How does a helical protein hold on to a row of strands that is partly greasy and partly charged? That was the problem posed by this site on a T9SS type A sorting domain-containing protein from Flavobacterium, where methionines, leucine and isoleucine lay beside lysines and exposed backbone. The structures and binding effects I describe were a model's informed guesses, and none was measured.

The target sequence was: MWARNAIPRYRVRMNNINKEELITNPTSFSLYPNPAVTAVTLSYSLELEGATLEIYDLTGRNITKKALSSADKEVTLSIDSYPAGMYMLVVKQADAMLWQHKLIIK

The starting design, a 73-residue minibinder, was: SDAERKEILRLWFGLSDESIRELRRAERTGEGDPEVMRIERSSLRRAVVSFAAQMRRLGVYDPRFRELEDFLQ

Modelled complex:
């Protein structure tokens, strides 16, 4: 499991290192399936409102933006119309990048 | 904005670097899904050239990026 970011301490992410521990953090995220074909689900736990899920393509352009409610545990997006390739999925809240992850679309 | 674009490019560089390390490991061990690896290589090859140019214009180019460009040739 990879964590936050940019953050030297976390990253580096570092090593990881997926087997464990982590980082402990009441905010959490999991993305599946990955690779994805027609749809992808983000499972999450947020304490505050105002978070958004964004997907960026190979040119750095934002192609999807979806609000995330802290009352929900997941959101599913159709990706049926997106070309196969590597994408970056980001969760933001206010000015902070809470999470980022590679997404492979077949 | 320029600040947002710089941040996205930095994140993308980090993900690209990790993906290349994973590809190298998968090649050494014989593990990994060949179709996924092909998609990653193709995507990274295109993206690296575009992002390197953008990073240079914005003053955030990391010299290690040249190593990624070379690996993907």
């Amino acid at each position: 499991m990879w964590a936050r970011n940019a953050i030297p301490r976390y990253r580096v992410r570092m090593n990881n290192i997926n087997k464990e521990e982590l980082i402990t953090n009441p905010t959490s995220f999991s993305l599946y399936p990955n690779p994805a074909v027609t749809a992808v689900t983000l499972s999450y736990s947020l304490e505050l409102e105002g978070a958004t899920l964004e997907i960026y393509d190979l040119t750095g352009r934002n192609i999807t933006k979806k609000a995330l409610s802290s009352a929900d545990k997941e959101v599913t997006l159709s990706i049926d119309s997106y070309p196969a390739g590597m994408y970056m999925l980001v969760v933001k809240q206010a000015d902070a990048m809470l999470w980022q992850h590679k997404l492979i679309i077949k | 904005s320029d600040a947002e674009r710089k941040e996205i490019l930095r994140l993308w560089f980090g993900l690209s670097d990790e993906s290349i390390r994973e590809l190298r490991r998968a090649e050494r061990t014989g593990e990994g899904d060949p179709e996924v690896m092909r998609i990653e290589r193709s995507s990274l090859r295109r993206a690296v050239v575009s992002f390197a140019a953008q990073m240079r214009r914005l003053g955030v180019y990391d010299p290690r990026f040249r190593e990624l460009e070379d690996f993907l040739q």

Two of its helices and a loop met the target. Each step made one or two replacements in the best design so far, which I call the template.

We began with Gln54Ala, and the predicted change in binding was a decrease. This glutamine on the second helix had only grazed the target's Thr59, and alanine made no lasting contact. The binder shifted, and its Trp12 and Phe51 lost touch with the target's Met88 and Gly60, respectively. The starting design remained the template.

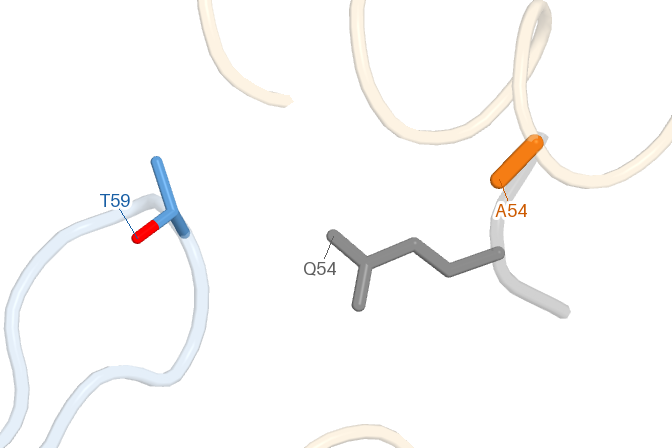
Gln54Ala beside the target's Thr59, with the old side chain gray, the new one orange and target residues blue, as in all the close-ups. In every panel, a dashed line is a polar contact in that particular model; the description keeps to bonds found in a majority of the models.

Glu22Leu + Ala47Val was predicted to weaken binding. Leucine gave up a salt bridge from the first helix to the target's Lys102, while valine, on the second, rested against the target's Leu58 as alanine had. The binder moved, gaining some contacts but pulling its Phe51 off the target. Either replacement could have been responsible, and neither was kept.

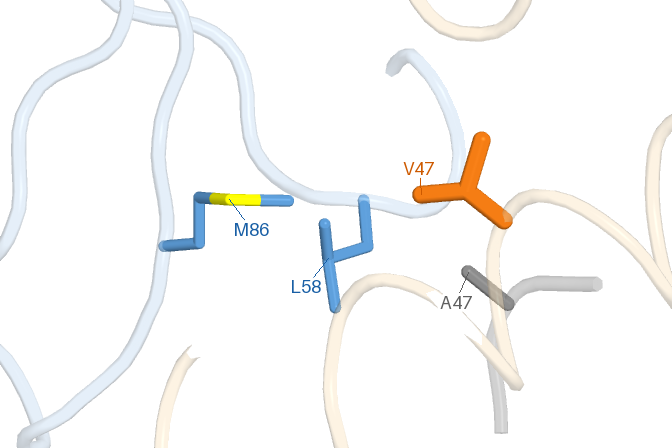
Ala47Val with the target's Leu58 and Met86, the old binder laid onto the new pose.

With Glu7Ser, the modelled affinity slipped. The glutamate, early in the first helix, had lain against the target's Met97, which serine was presumably too short to reach. Again the binder shifted and its Phe51 came away, so the template stood.

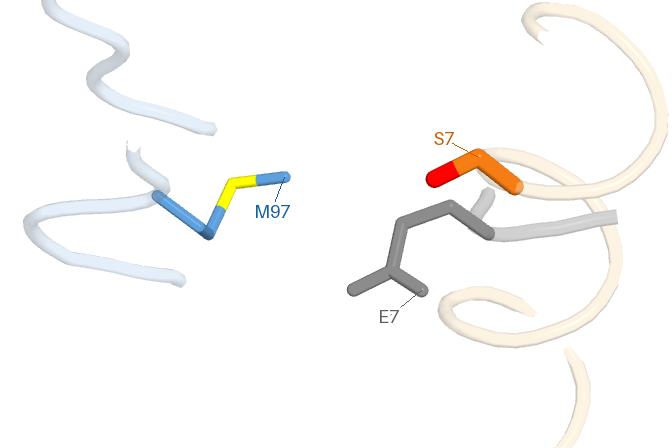
Glu7Ser near the target's Met97.

Upon Leu11Met + Glu40Gln, the complex was predicted to form far less readily. On the first helix, methionine kept leucine's contacts with the target's Met88 and Met97 and added Gln100. On the second, glutamine still touched the target's Ile104 but reduced a salt bridge with Lys102 to a hydrogen bond. The pose shifted. I suspected the lost charge, though the pair could not be separated.

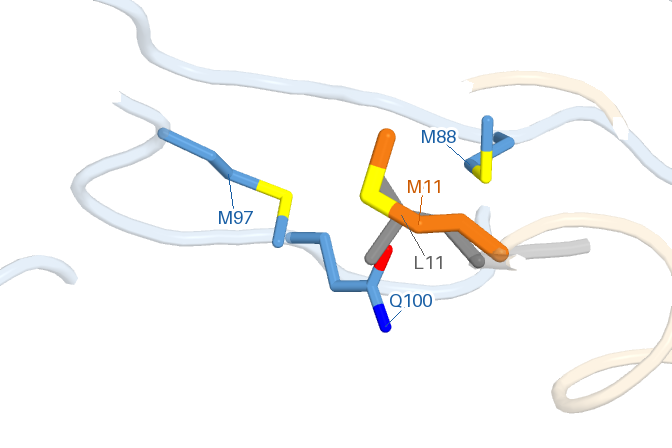
Leu11Met among the target's Met88, Met97 and Gln100.

Glu35Gln + Glu40Lys left the computed affinity greatly diminished. These second-helix glutamates had paired with the target's Lys106 and Lys102, respectively. The model could not place the variant reliably, so I had no new contacts to read. Removing both acids and bringing a positive charge toward a lysine plausibly turned attraction into repulsion.

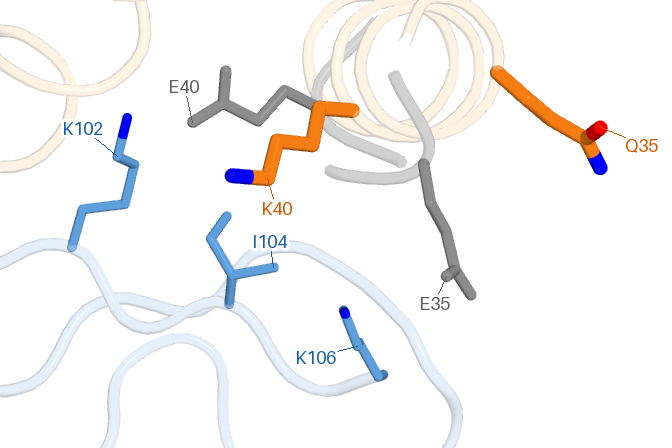
Glu40Lys + Glu35Gln with the target's Lys102, Ile104 and Lys106, the variant laid onto the earlier pose.

Leu44Met gave what was likely a poorer binder than the template. Both side chains reached from the second helix to the target's Met86, and elsewhere the binder gained one contact while losing others. Perhaps branched leucine filled the space better than flexible methionine, but the contacts did not settle it. Leucine stayed.

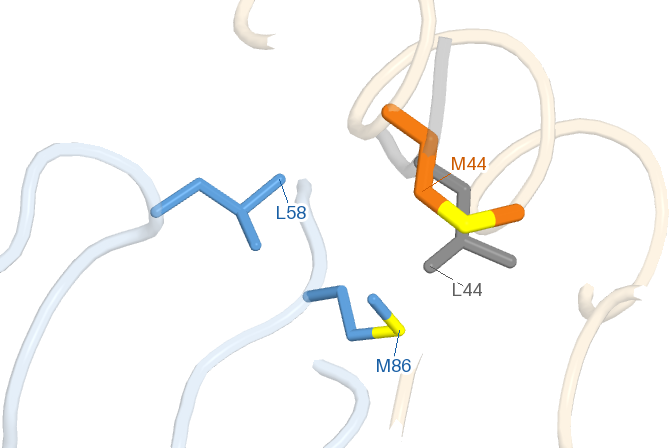
Leu44Met beside the target's Leu58 and Met86.

For Glu40Tyr, the predicted change was a large decrease, and no trustworthy pose emerged. Here position 40 was changed alone. Glutamate had offered its charge to the target's Lys102 and its carbon stem to Ile104, and a bulky neutral ring apparently could not do both jobs.

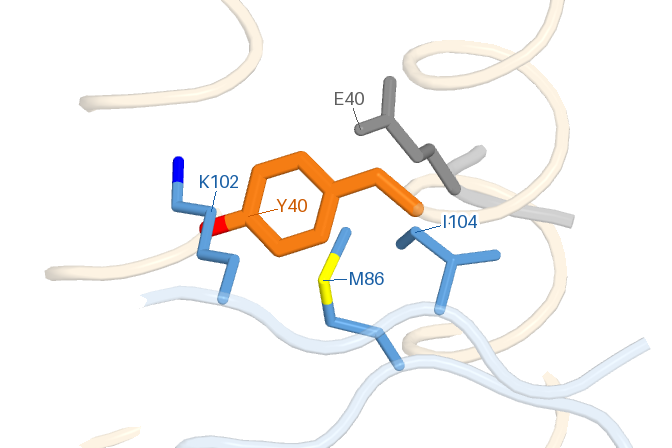
Glu40Tyr near the target's Met86, Lys102 and Ile104.

Ser43Ile sharply weakened the modelled binding, again leaving the binder's placement uncertain. From the middle of the second helix, serine had nestled against the target's Met86 and hydrogen-bonded to its backbone. Isoleucine had no hydroxyl for that bond and probably needed more room than there was. The starting design was still the template.

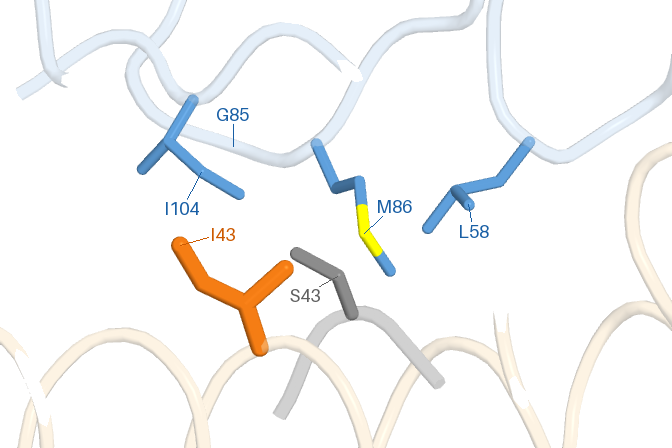
Ser43Ile among the target's Leu58, Gly85, Met86 and Ile104.

Where Glu7Arg + Gln54Leu was made, the predicted affinity climbed. Arginine kept the contact with the target's Met97 and added a hydrogen bond to the backbone of Asp95, while leucine merely brushed Thr59, as glutamine had. The binder's Ile39 also picked up the target's Ile104, and its Phe51 lost Thr59 and Gly60. Arginine's long reach was an appealing explanation, though this step did not isolate it. Both replacements entered the template.

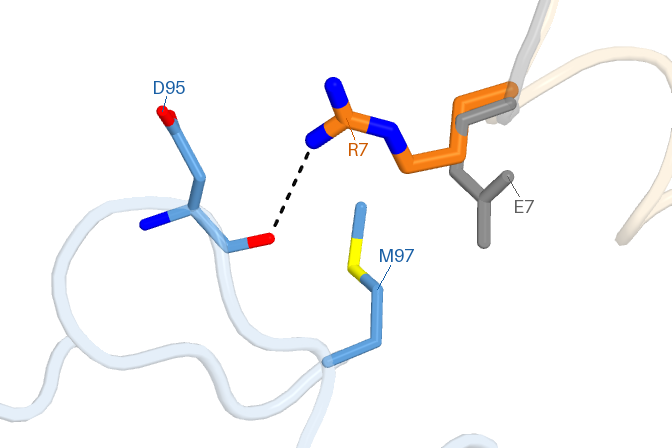
Glu7Arg with the target's Asp95 and Met97.

After Met37Ala, the complex was expected to form more readily. Neither residue at this second-helix position had a stable contact with the target, so the interface did not explain the gain. Alanine favors helices and may have steadied the binder itself. It was carried forward.

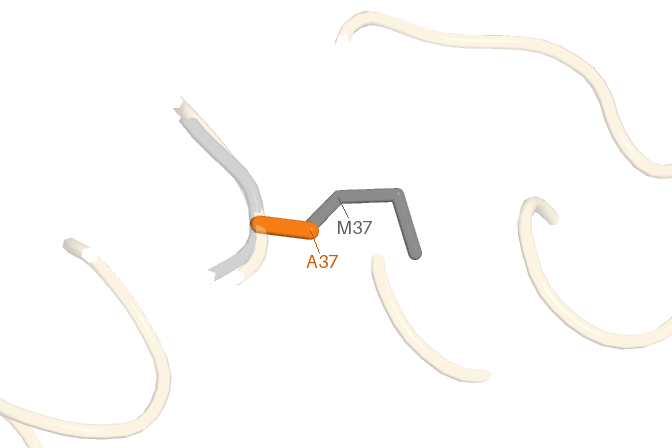
Met37Ala, with no target residue close enough to be drawn.

Arg7Tyr + Leu15Asp left the predicted affinity far below the template's. Tyrosine lay against the target's Ile7 and Met97 but lost the bond to Asp95. Further along the first helix, leucine had touched the target's Met88 and Lys102, whereas aspartate touched only Met88, putting a charge against a greasy side chain. That was probably costly, though either replacement could have driven the accompanying shift in pose. Both were dropped.

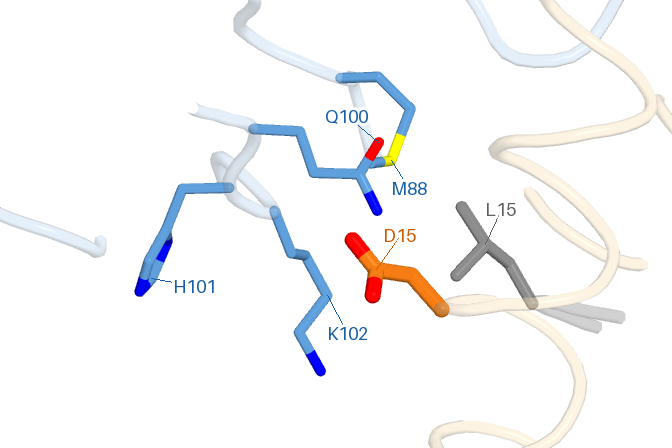
Leu15Asp with the target's Met88, Gln100, His101 and Lys102, the old binder laid onto the new pose.

Val48Leu + Leu54Gln yielded what was likely a better binder. Position 48, on the second helix, made no persistent target contact before or after. Leu54 had only skimmed the target's loop, but the restored glutamine lay against Thr59 and hydrogen-bonded to the backbone of Leu58 and Thr59. An amide suited that exposed backbone, yet the starting glutamine had not made these bonds, so its surroundings, possibly including Leu48, seemed to matter. Both joined the template.

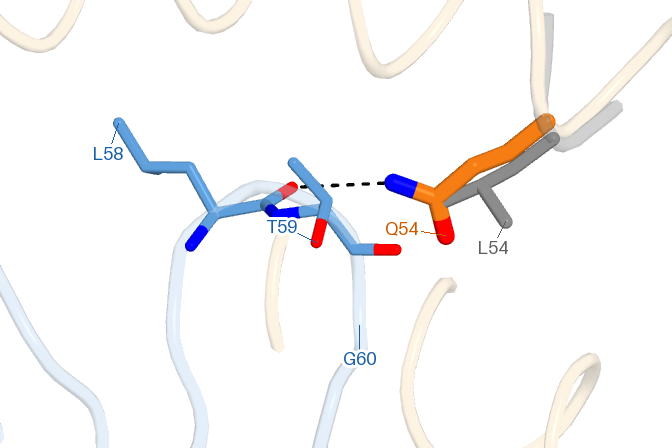
Leu54Gln beside the target's Leu58, Thr59 and Gly60.

The computed effect of Glu18Arg + Glu40Leu was a large decrease in binding, with no dependable pose. Glu18, on the first helix, had held no regular target contact. Leucine at 40 might have suited the target's Ile104, but it could not pair with Lys102. The result fitted the earlier losses at position 40, without excluding a cost from arginine.

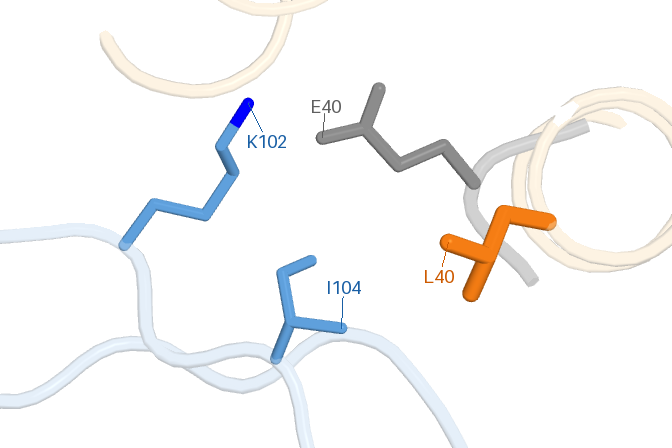
Glu40Leu near the target's Lys102 and Ile104, the variant laid onto the earlier pose.

Ile39Thr was predicted to weaken binding severely. From the second helix, isoleucine had spread over the target's Gly85, Ile104 and Lys106. The variant could not be placed with confidence, presumably because smaller, more polar threonine covered that patch poorly.

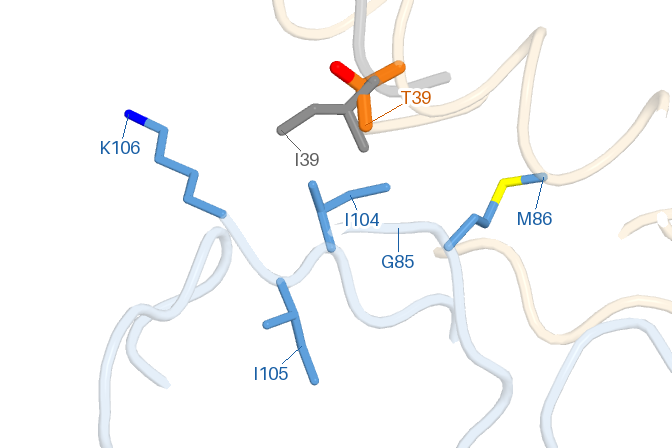
Ile39Thr by the target's Gly85, Met86 and Ile104 to Lys106, the variant laid onto the earlier pose.

With Ile39Trp, the modelled affinity fell steeply too, and the pose was again unresolved. Tryptophan offered ample nonpolar surface, but its broad ring probably did not fit where isoleucine had. The two steps suggested that shape mattered as well as greasiness, and Ile39 stayed.

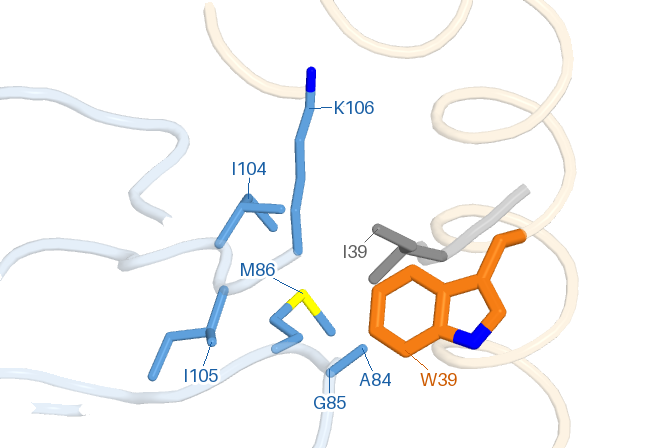
Ile39Trp by the target's Ala84 to Met86 and Ile104 to Lys106, the variant laid onto the earlier pose.

Upon Val36Ala, the complex was expected to form much less readily. Valine, near the start of the second helix, had sat against the target's Pro35 and Ile104. Alanine held neither, and the binder adopted a different pose, suggesting that this small hydrophobic contact helped fix its position.

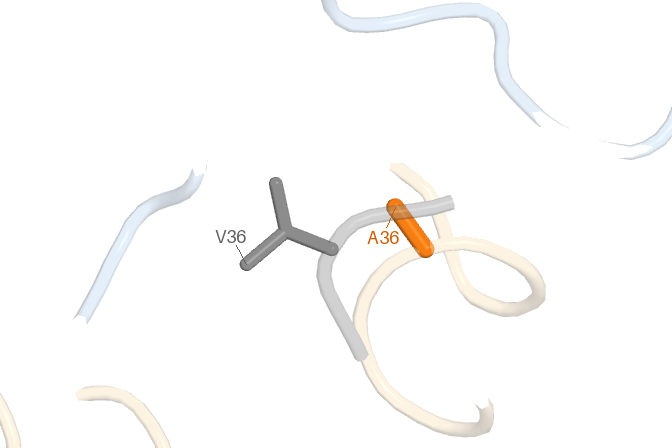
Val36Ala, the old binder laid onto the new pose, with no target residue close enough to be drawn.

Arg7Thr + Asp33Tyr greatly diminished the predicted affinity and gave no credible pose. Arginine had reached the target's Asp95 and Met97, and the aspartate, in the binder's loop, had formed a salt bridge with Lys106. Short threonine and neutral tyrosine were unlikely to reproduce those contacts, but I could not apportion the loss. The template was unchanged.

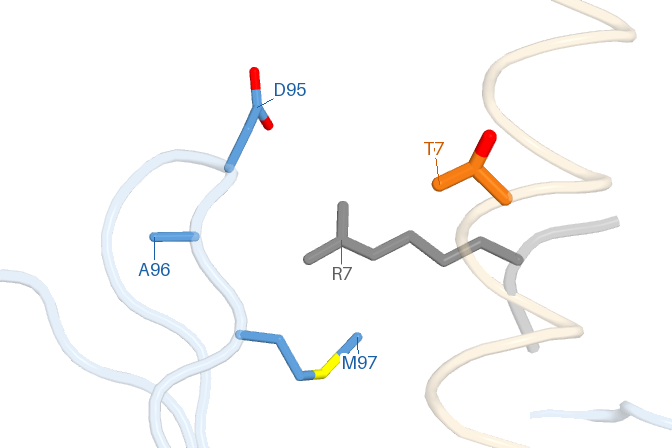
Arg7Thr near the target's Asp95, Ala96 and Met97, the variant laid onto the earlier pose.

Glu22Arg + Glu35Gln was likely on par with the template and was not adopted. Arginine replaced a salt bridge to the target's Lys102 with a nearby like charge, and glutamine still touched Lys106 without the ionic pairing. Perhaps the binder's Glu40 and Asp33 were enough to satisfy those lysines. In hindsight, this pointed to Glu40Lys as the costlier half of its earlier pair.

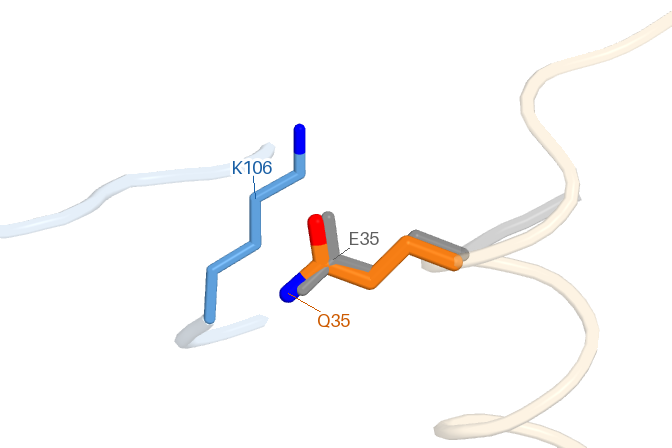
Glu35Gln beside the target's Lys106.

The best design overall carried Glu7Arg + Met37Ala + Val48Leu, with Gln54 restored. It was predicted to bind far better than the starting design, through a confidently modelled interface.

Its sequence was: SDAERKRILRLWFGLSDESIRELRRAERTGEGDPEVARIERSSLRRALVSFAAQMRRLGVYDPRFRELEDFLQ

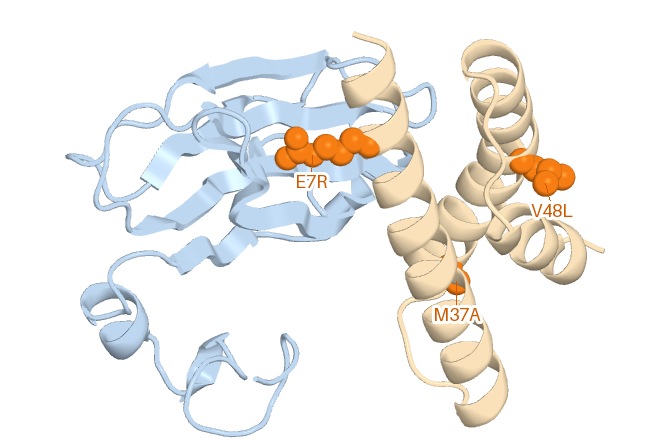
The final complex, with the target pale blue, the binder pale orange and side chains that differ from the start as orange spheres.

So what did this target want? The predictions favored closely fitted nonpolar side chains: the binder's Val36 and Ile39 around the target's Ile104, and its Leu44 on Met86. The binder's Ile8, Leu11, Trp12 and Leu15 covered the target's Met88, though none was tested alone.

Among the binder's polar residues, the predictions favored glutamate at 40 for the target's Lys102, and a small hydroxyl at 43 for the backbone of Met86. At the edges, they leaned toward a long arginine at 7 and glutamine at 54, both bonding to target backbone. The acids at 22 and 35 seemed more negotiable, while Asp33 was never lost without another change.

What the predictions argued against was removing the charge at 40, shrinking 36, making 39 either smaller and polar or much larger, putting greasy bulk at 43, and shortening the side chain at 7.